# Fitting a nanobody to a helical surface of mixed charge

How do you bind a surface that is greasy and charged at once? Our target, a CARD domain-containing protein from Cyanobacteriota, presents helices on which leucines and a tryptophan lie among acidic and basic side chains. A binder has to cover the nonpolar parts while compensating any charge that it shields from water.

We follow a nanobody through a ranked series of variants. All the structures and binding effects here are computed, and none is measured.

Here is the target: MNASTLRQLWSLIEDTHTNILLEVNDAELIQQLLRRLENQKLISSEEMKVIRAYISSRLPLIRDLAMLRRGCT

And here is the starting nanobody: EVQLVESGGGLVQPGGSLRLSCAASGFTFSSYHMGWFRQAPGQEREFVALITLFRGYTDYSDSAKGRFTISRDNAKNTVYLQMNSLKPEDTGVYFCAAASRHGFLFDADDYDYWGQGTQVTVSS

Co-folded model of the target and the binder:
């Protein structure tokens, strides 16, 4: 995954309401983030698999940052 | 005054190891995410590793994953980067950085404070 795509993904995560990042289950959150990223740029099916694995492995980090932003820690 | 002072760099052969340290002062260390970045001559600073405040989640660049380990010791106000299986492409100046924002920690622009850097040279 190139740096441009990584930056776009994290910008999208930061623009997501913290209640969504914290309250939506793992599978649904991954799907929502992927769908929104796909709406912003063309992504090959091969790259989509890489991005899906990336998000899945980083859900604890994403939720922890969302909790910190909301002041729940 | 905020200071981040890196140490532990040096010359090492391919396959070798180095442990970098970054001593922090002038801010509440436990309230900051910490990261390591590196810069080779003629290149932009590149993300290497991060460790979050509070829960200490870690993440790595693809090139660092499996070889490097970031850790922090809040009692000593110090963050570390253990670098194993070093390659010539790991050569560069390594910078410690601190971020108070809870966002995109893989981007150098999101870090508030920076050290002066420590040189790591891996030569064959």
């Amino acid at each position: 995954m190139n740096a441009s795509t990584l930056r776009q993904l994290w910008s999208l995560i930061e623009d997501t309401h913290t209640n969504i990042l914290l309250e939506v289950n793992d599978a649904e959150l991954i799907q929502q983030l992927l769908r929104r990223l796909e709406n912003q740029k063309l992504i090959s099916s091969e790259e989509m698999k890489v991005i899906r694995a990336y998000i899945s492995s980083r859900l604890p980090l994403i939720r922890d940052l969302a909790m910190l932003r909301r002041g729940c820690t | 005054e905020v200071q981040l002072v890196e140490s532990g760099g040096g010359l090492v052969q391919p396959g070798g190891s180095l442990r970098l340290s970054c001593a922090a002062s002038g801010f509440t260390f436990s309230s900051y995410h910490m990261g390591w970045f590196r810069q080779a001559p003629g290149q932009e600073r590149e993300f290497v590793a991060l460790i979050t405040l509070f829960r200490g989640y870690t993440d790595y660049s693809d090139s660092a994953k499996g070889r490097f380990t970031i850790s922090r010791d809040n009692a000593k106000n110090t963050v570390y980067l253990q670098m194993n299986s070093l390659k010539p492409e790991d050569t560069g100046v390594y910078f410690c950085a601190a971020a108070s924002r809870h966002g995109f920690l893989f981007d150098a622009d999101d870090y508030d404070y920076w050290g002066q850097g420590t040189q790591v040279t891996v030569s064959s």

Numbering runs sequentially along each chain, with no antibody scheme. Each variant makes one edit to the best binder so far, which we call the template, and is compared with it.

## 1. Asp59→Leu

We begin in the binder's CDR2 loop, where Asp59 lies against target Arg58 and forms a salt bridge with it. Putting leucine here should make binding much weaker. The variant has no reliable docked arrangement, so we have no new contacts to inspect. Leucine is similarly branched but uncharged, which suggests that the carboxylate matters. We keep the template.

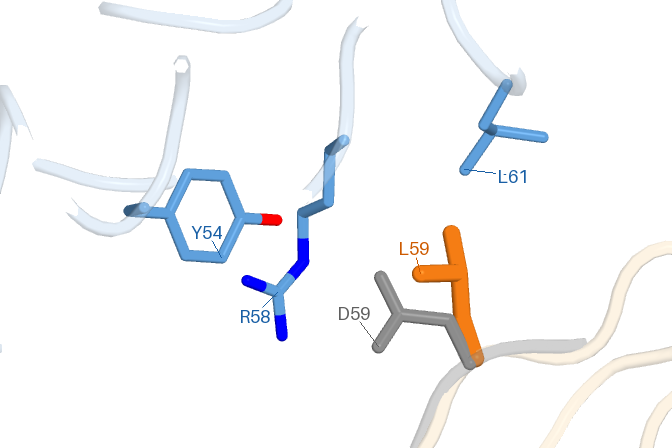
Asp59→Leu laid onto the earlier design's pose, with the old side chain gray, the new one orange, and target Tyr54, Arg58 and Leu61 blue. Here and below, any dashes link polar atoms that lie close in one sampled model; some don't hold up in repeat predictions, and the text doesn't count them.

## 2. Asp110→Phe

Over in CDR3, binder Asp110 sits near another negative charge, target Glu14. With phenylalanine in its place, predicted binding rises. The ring only grazes Glu14, while binder His102 picks up target Leu65. The benefit probably comes more from relieving repulsion than from any packing by the ring. This variant becomes the template.

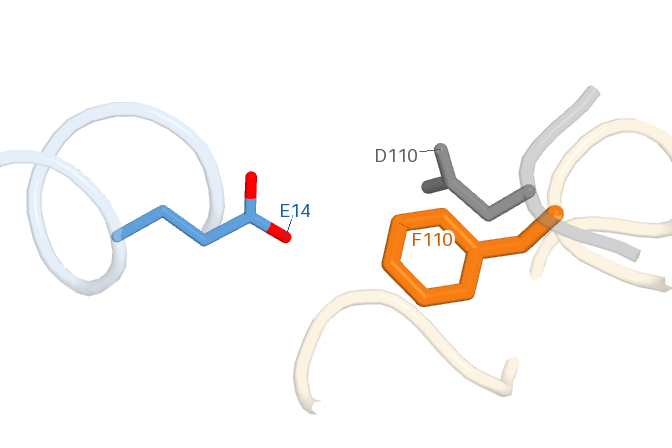
Asp110→Phe beside target Glu14.

## 3. Asp59→Trp

Back at binder Asp59, we exchange the salt-bridge partner of target Arg58 for a large aromatic. Asp59→Trp likely makes the nanobody a far looser binder than the template, which we retain. Its placement on the target becomes uncertain. An indole can stack against arginine, but here that apparently cannot replace a compact, opposite charge.

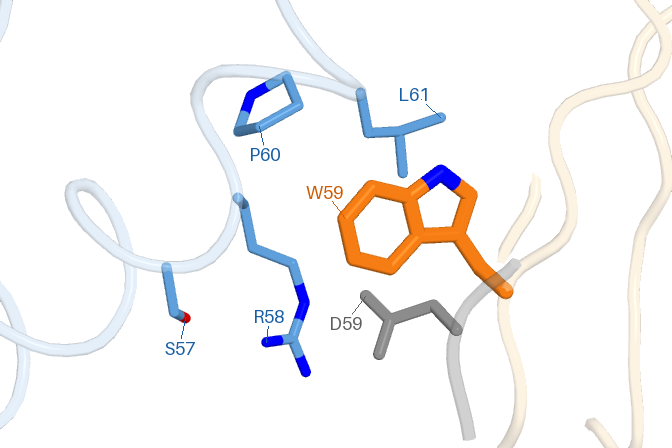
Asp59→Trp with target Ser57, Arg58, Pro60 and Leu61.

## 4. Phe54→Asn

Phe54, in the binder's CDR2, rests on target Leu68 and Thr73. The computed outcome of Phe54→Asn is a complex about as stable as before. Asparagine finds no lasting contact, and binder Tyr57 loses its packing against target Asp64. The phenyl ring thus seems to touch the target without contributing much. We do not carry the edit forward.

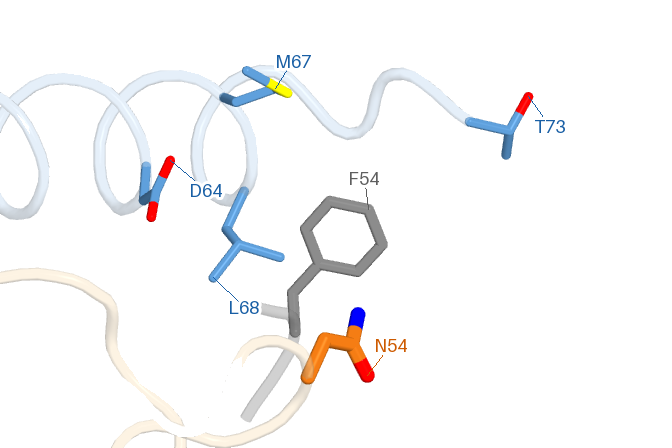
Phe54→Asn with target Asp64, Met67, Leu68 and Thr73.

## 5. His102→Ser

In CDR3, binder His102 lies across target Leu65, Leu68 and Arg69. The predicted effect of shrinking it to serine is strongly unfavorable. No dependable pose emerges, so contacts cannot tell us why, though serine may simply be too small to fill the ring's place. Histidine stays.

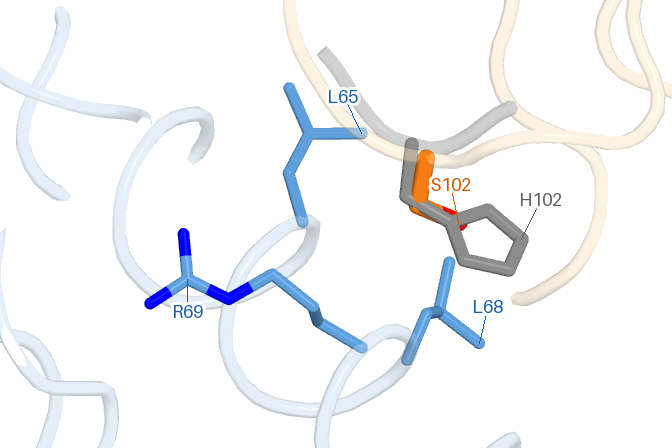
His102→Ser with target Leu65, Leu68 and Arg69.

## 6. Arg55→Asn

Arg55, in the binder's CDR2, leans on target Asp64. Swapping in the shorter, neutral asparagine should make little difference to binding. It still touches Asp64 and now forms a hydrogen bond with it, so a positive charge looks dispensable here. The template is unchanged.

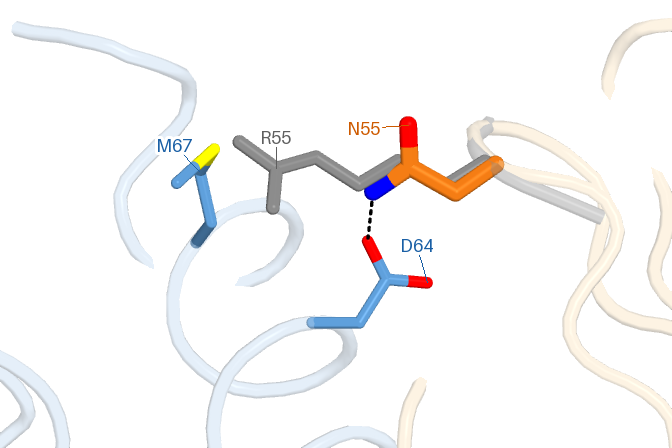
Arg55→Asn near target Asp64 and Met67.

## 7. Gly103→Leu

Binder Gly103, in CDR3, only brushes target Trp10, Glu14 and Leu65. With a leucine side chain added, modelled binding falls. Leucine presses on target Glu14, and binder Phe104 and Leu105 reach target Ser11 and Leu65, respectively. But binder His102 loses target Leu65 and Arg69, and binder Phe54 loses target Leu68. The bulk probably shifts the interface while putting hydrocarbon against a charge. We keep glycine.

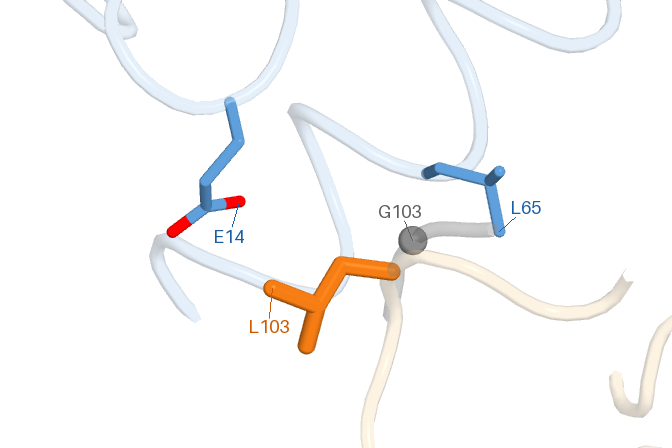
Gly103→Leu with target Glu14 and Leu65.

## 8. Phe104→Asp

Next door, binder Phe104 nestles against target Leu6, Arg7 and Trp10, and its backbone hydrogen-bonds to target Glu14. Phe104→Asp likely gives a looser binder than the template.

Aspartate keeps contact with Trp10 and makes a hydrogen bond to target Tyr54 and a salt bridge to target Arg58, which binder Phe106 now also touches. Meanwhile binder Asp59 loses its own bridge to Arg58, and binder Phe54 and Arg55 lose their packing on target Leu68 and Asp64. The new polar bonds appear to come at the cost of a better arrangement, and the template stands.

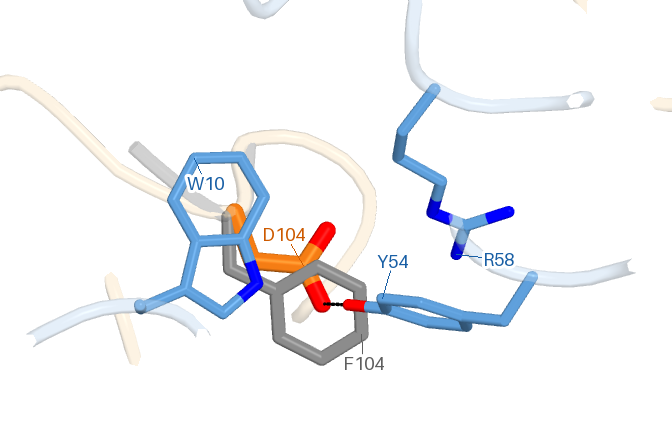
Phe104→Asp, with the old binder laid onto the new pose, beside target Trp10, Tyr54 and Arg58.

## 9. Tyr57→Thr

In CDR2, binder Tyr57 covers target Pro60 and Asp64. The predicted outcome of Tyr57→Thr is a more stable complex. Threonine fits against target Pro60 and Leu61 and hydrogen-bonds to Asp64. Binder Thr52 gains contact with Asp64 and binder Asp59 with Leu61, although binder His102 lets go of target Leu65. The smaller side chain plausibly lets CDR2 settle onto the helix, offering a methyl to nonpolar surface and a hydroxyl to the acid. This is our new template.

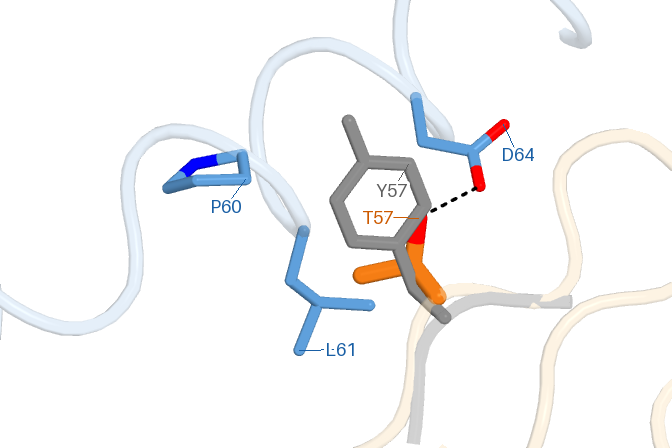
Tyr57→Thr with target Pro60, Leu61 and Asp64.

## 10. His102→Ser

In this template, binder His102 touches target Leu68 and Arg69, and we meet the serine edit again. Its computed effect on binding is strongly unfavorable. This time we can see serine contacting target Leu65 and Leu68 but missing Arg69. Both results suggest that the ring's size and reach matter, and we keep it.

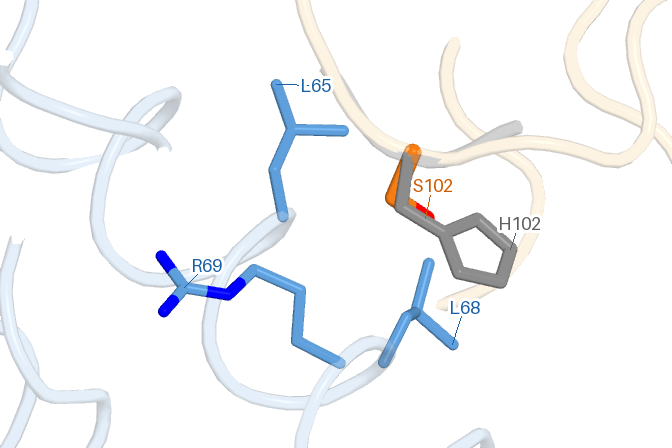
His102→Ser shown against target Leu65, Leu68 and Arg69.

## 11. Arg55→Lys

Now binder Arg55, still against target Asp64, keeps its charge but trades guanidinium for an amine. Arg55→Lys should leave binding about the same. Lysine touches target Asp64 and Met67, and binder His102 regains target Leu65. Taken with asparagine, this points to a position that accepts several polar side chains. The template keeps arginine.

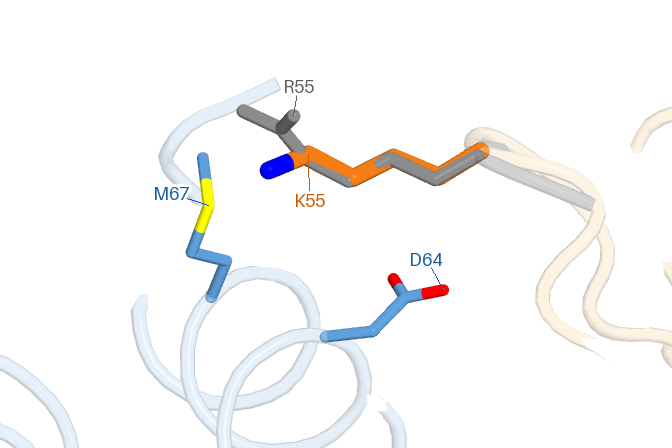
Arg55→Lys near target Asp64 and Met67.

## 12. Phe104→Trp

Here we enlarge the ring of binder Phe104, which sits on target Leu6, Arg7 and Trp10. With tryptophan in place, predicted binding falls sharply. Contact with Arg7 and Trp10 survives, but Leu6 is lost, along with the backbone hydrogen bond to target Glu14 and the salt bridge from binder Asp107 to Arg7. The site seems to select for shape as well as nonpolar character. Phenylalanine stays.

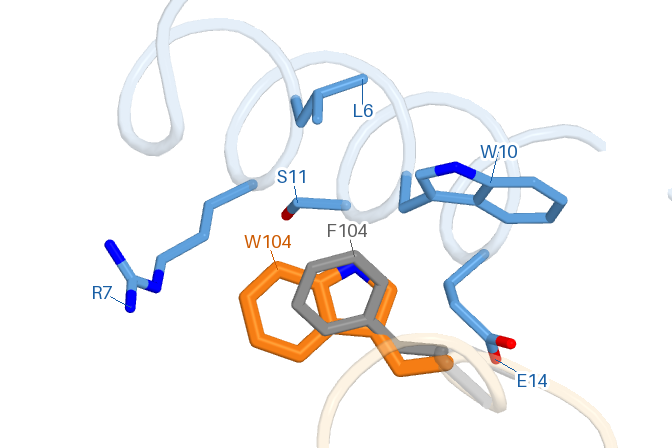
Phe104→Trp with target Leu6, Arg7, Trp10, Ser11 and Glu14.

## 13. Asp59→Arg

Binder Asp59 now touches target Leu61 as well as pairing with target Arg58. Reversing its charge with arginine likely makes a much looser binder. The variant cannot be placed on the target with any certainty. Repulsion may contribute, but the feature shared by all three edits here is the missing carboxylate. We retain aspartate.

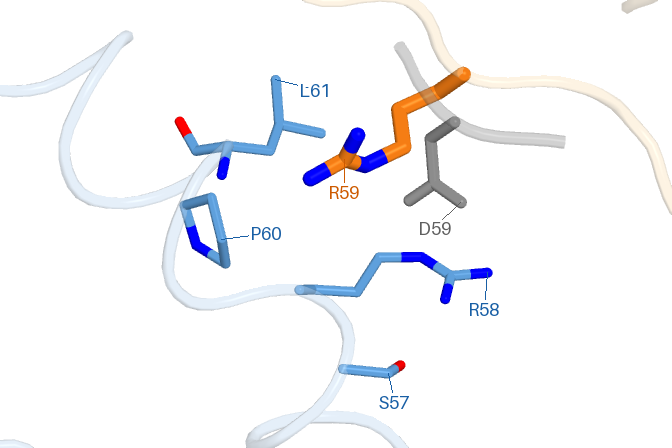
Asp59→Arg with target Ser57, Arg58, Pro60 and Leu61.

## 14. Thr57→Pro

Binder Thr57 sits on target Pro60 and Leu61 and hydrogen-bonds to target Asp64. The modelled outcome of Thr57→Pro is a greatly destabilized complex. Proline touches Leu61 and Asp64 but makes no hydrogen bond, and binder Thr52 and Arg55 both lose their packing against Asp64. Proline has no donor to offer, and its ring may also distort the local backbone. Threonine remains in the template.

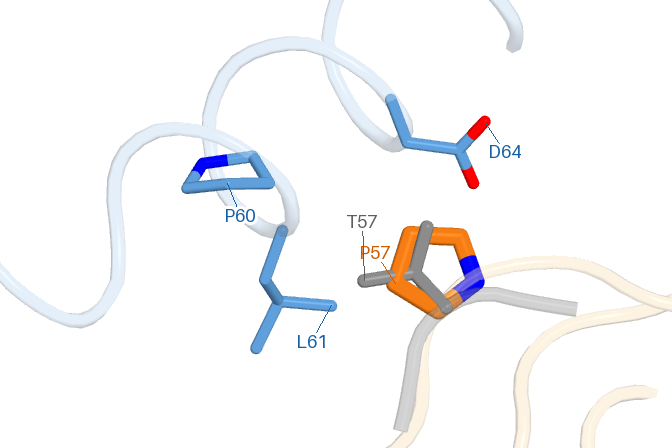
Thr57→Pro with target Pro60, Leu61 and Asp64.

## 15. Thr52→Ile

Another threonine in the binder's CDR2, Thr52, also touches and hydrogen-bonds to target Asp64. The predicted effect of Thr52→Ile on binding is essentially null. Isoleucine gives up the hydrogen bond and rests against target Leu61 and Asp64. Binder Arg55 gains a salt bridge to Asp64, while binder Asp59 loses Leu61. These gains and losses may roughly cancel, and we keep the template.

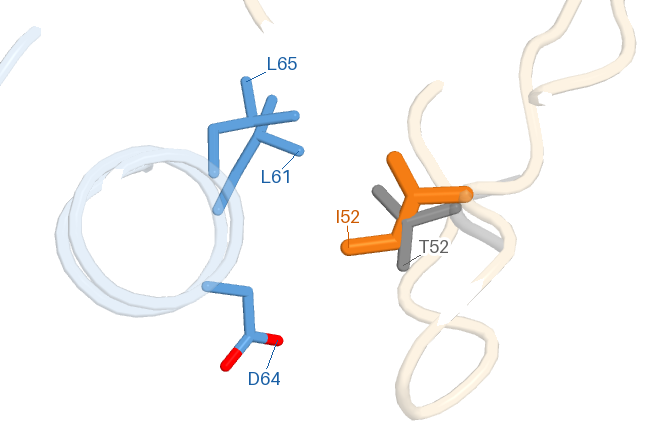
Thr52→Ile with target Leu61, Asp64 and Leu65.

## 16. Phe106→Ile

In CDR3, binder Phe106 spans target Trp10 and Leu61. Introducing isoleucine should make binding little different. It loses both contacts and merely skims target Tyr54. The contacts do not explain why this costs so little. The edit is not carried forward.

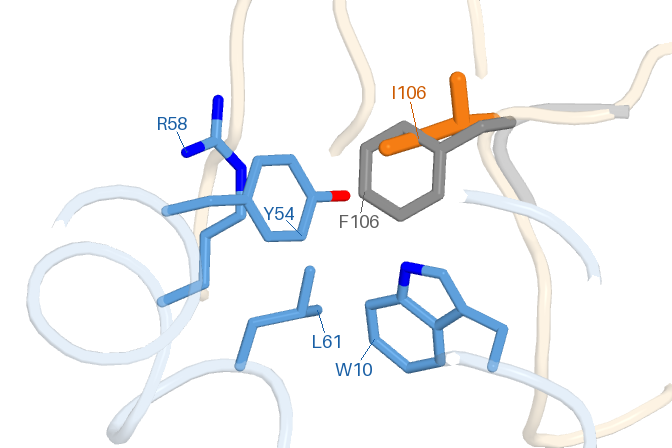
Phe106→Ile with target Trp10, Tyr54, Arg58 and Leu61.

## 17. Leu53→Pro

Binder Leu53, in CDR2, makes a nonpolar contact with target Leu68. With proline in place, predicted binding rises greatly. Proline keeps that contact, and the gains appear around it: binder Leu50 reaches target Leu61, while binder Arg55 forms a salt bridge to target Asp64 and a hydrogen bond to the backbone of target Cys72. At this position, proline's restricted backbone may hold the loop in a shape that suits the target. The variant becomes the template.

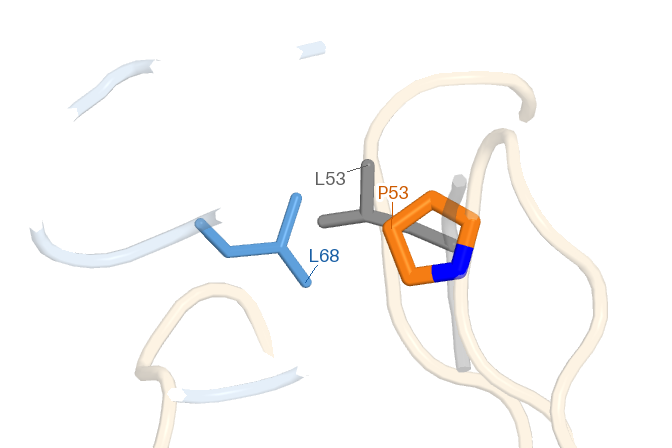
Leu53→Pro beside target Leu68.

## What this target wants

The best design of the series carries Leu53→Pro, Tyr57→Thr and Asp110→Phe. It is predicted to bind far better than the starting nanobody, and its interface is modelled with confidence.

Here is its sequence: EVQLVESGGGLVQPGGSLRLSCAASGFTFSSYHMGWFRQAPGQEREFVALITPFRGTTDYSDSAKGRFTISRDNAKNTVYLQMNSLKPEDTGVYFCAAASRHGFLFDADFYDYWGQGTQVTVSS

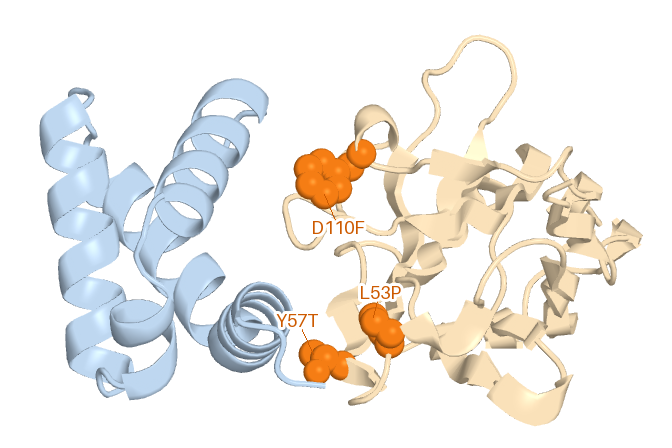
The whole final complex, with the target pale blue, the binder pale orange, and side chains that differ from the start as orange spheres.

In the binder's CDR2, the predictions favor aspartate at 59 to pair with target Arg58, a small hydrogen-bond donor such as threonine at 57 for target Asp64, and proline at 53 against target Leu68. In CDR3, they favor histidine's ring at 102 across target Leu68 and Arg69, glycine at 103, and a phenyl ring at 104 on target Leu6, Arg7 and Trp10. At binder position 110, near target Glu14, they prefer uncharged phenylalanine to an acid.

Binder positions 52, 54, 55 and 106 tolerate the edits tried, each taken singly, so a visible contact need not be an essential one. What the predictions warn against is removing the acid at 59, shrinking 102, adding bulk at 103, making 104 larger or acidic, and putting proline at 57.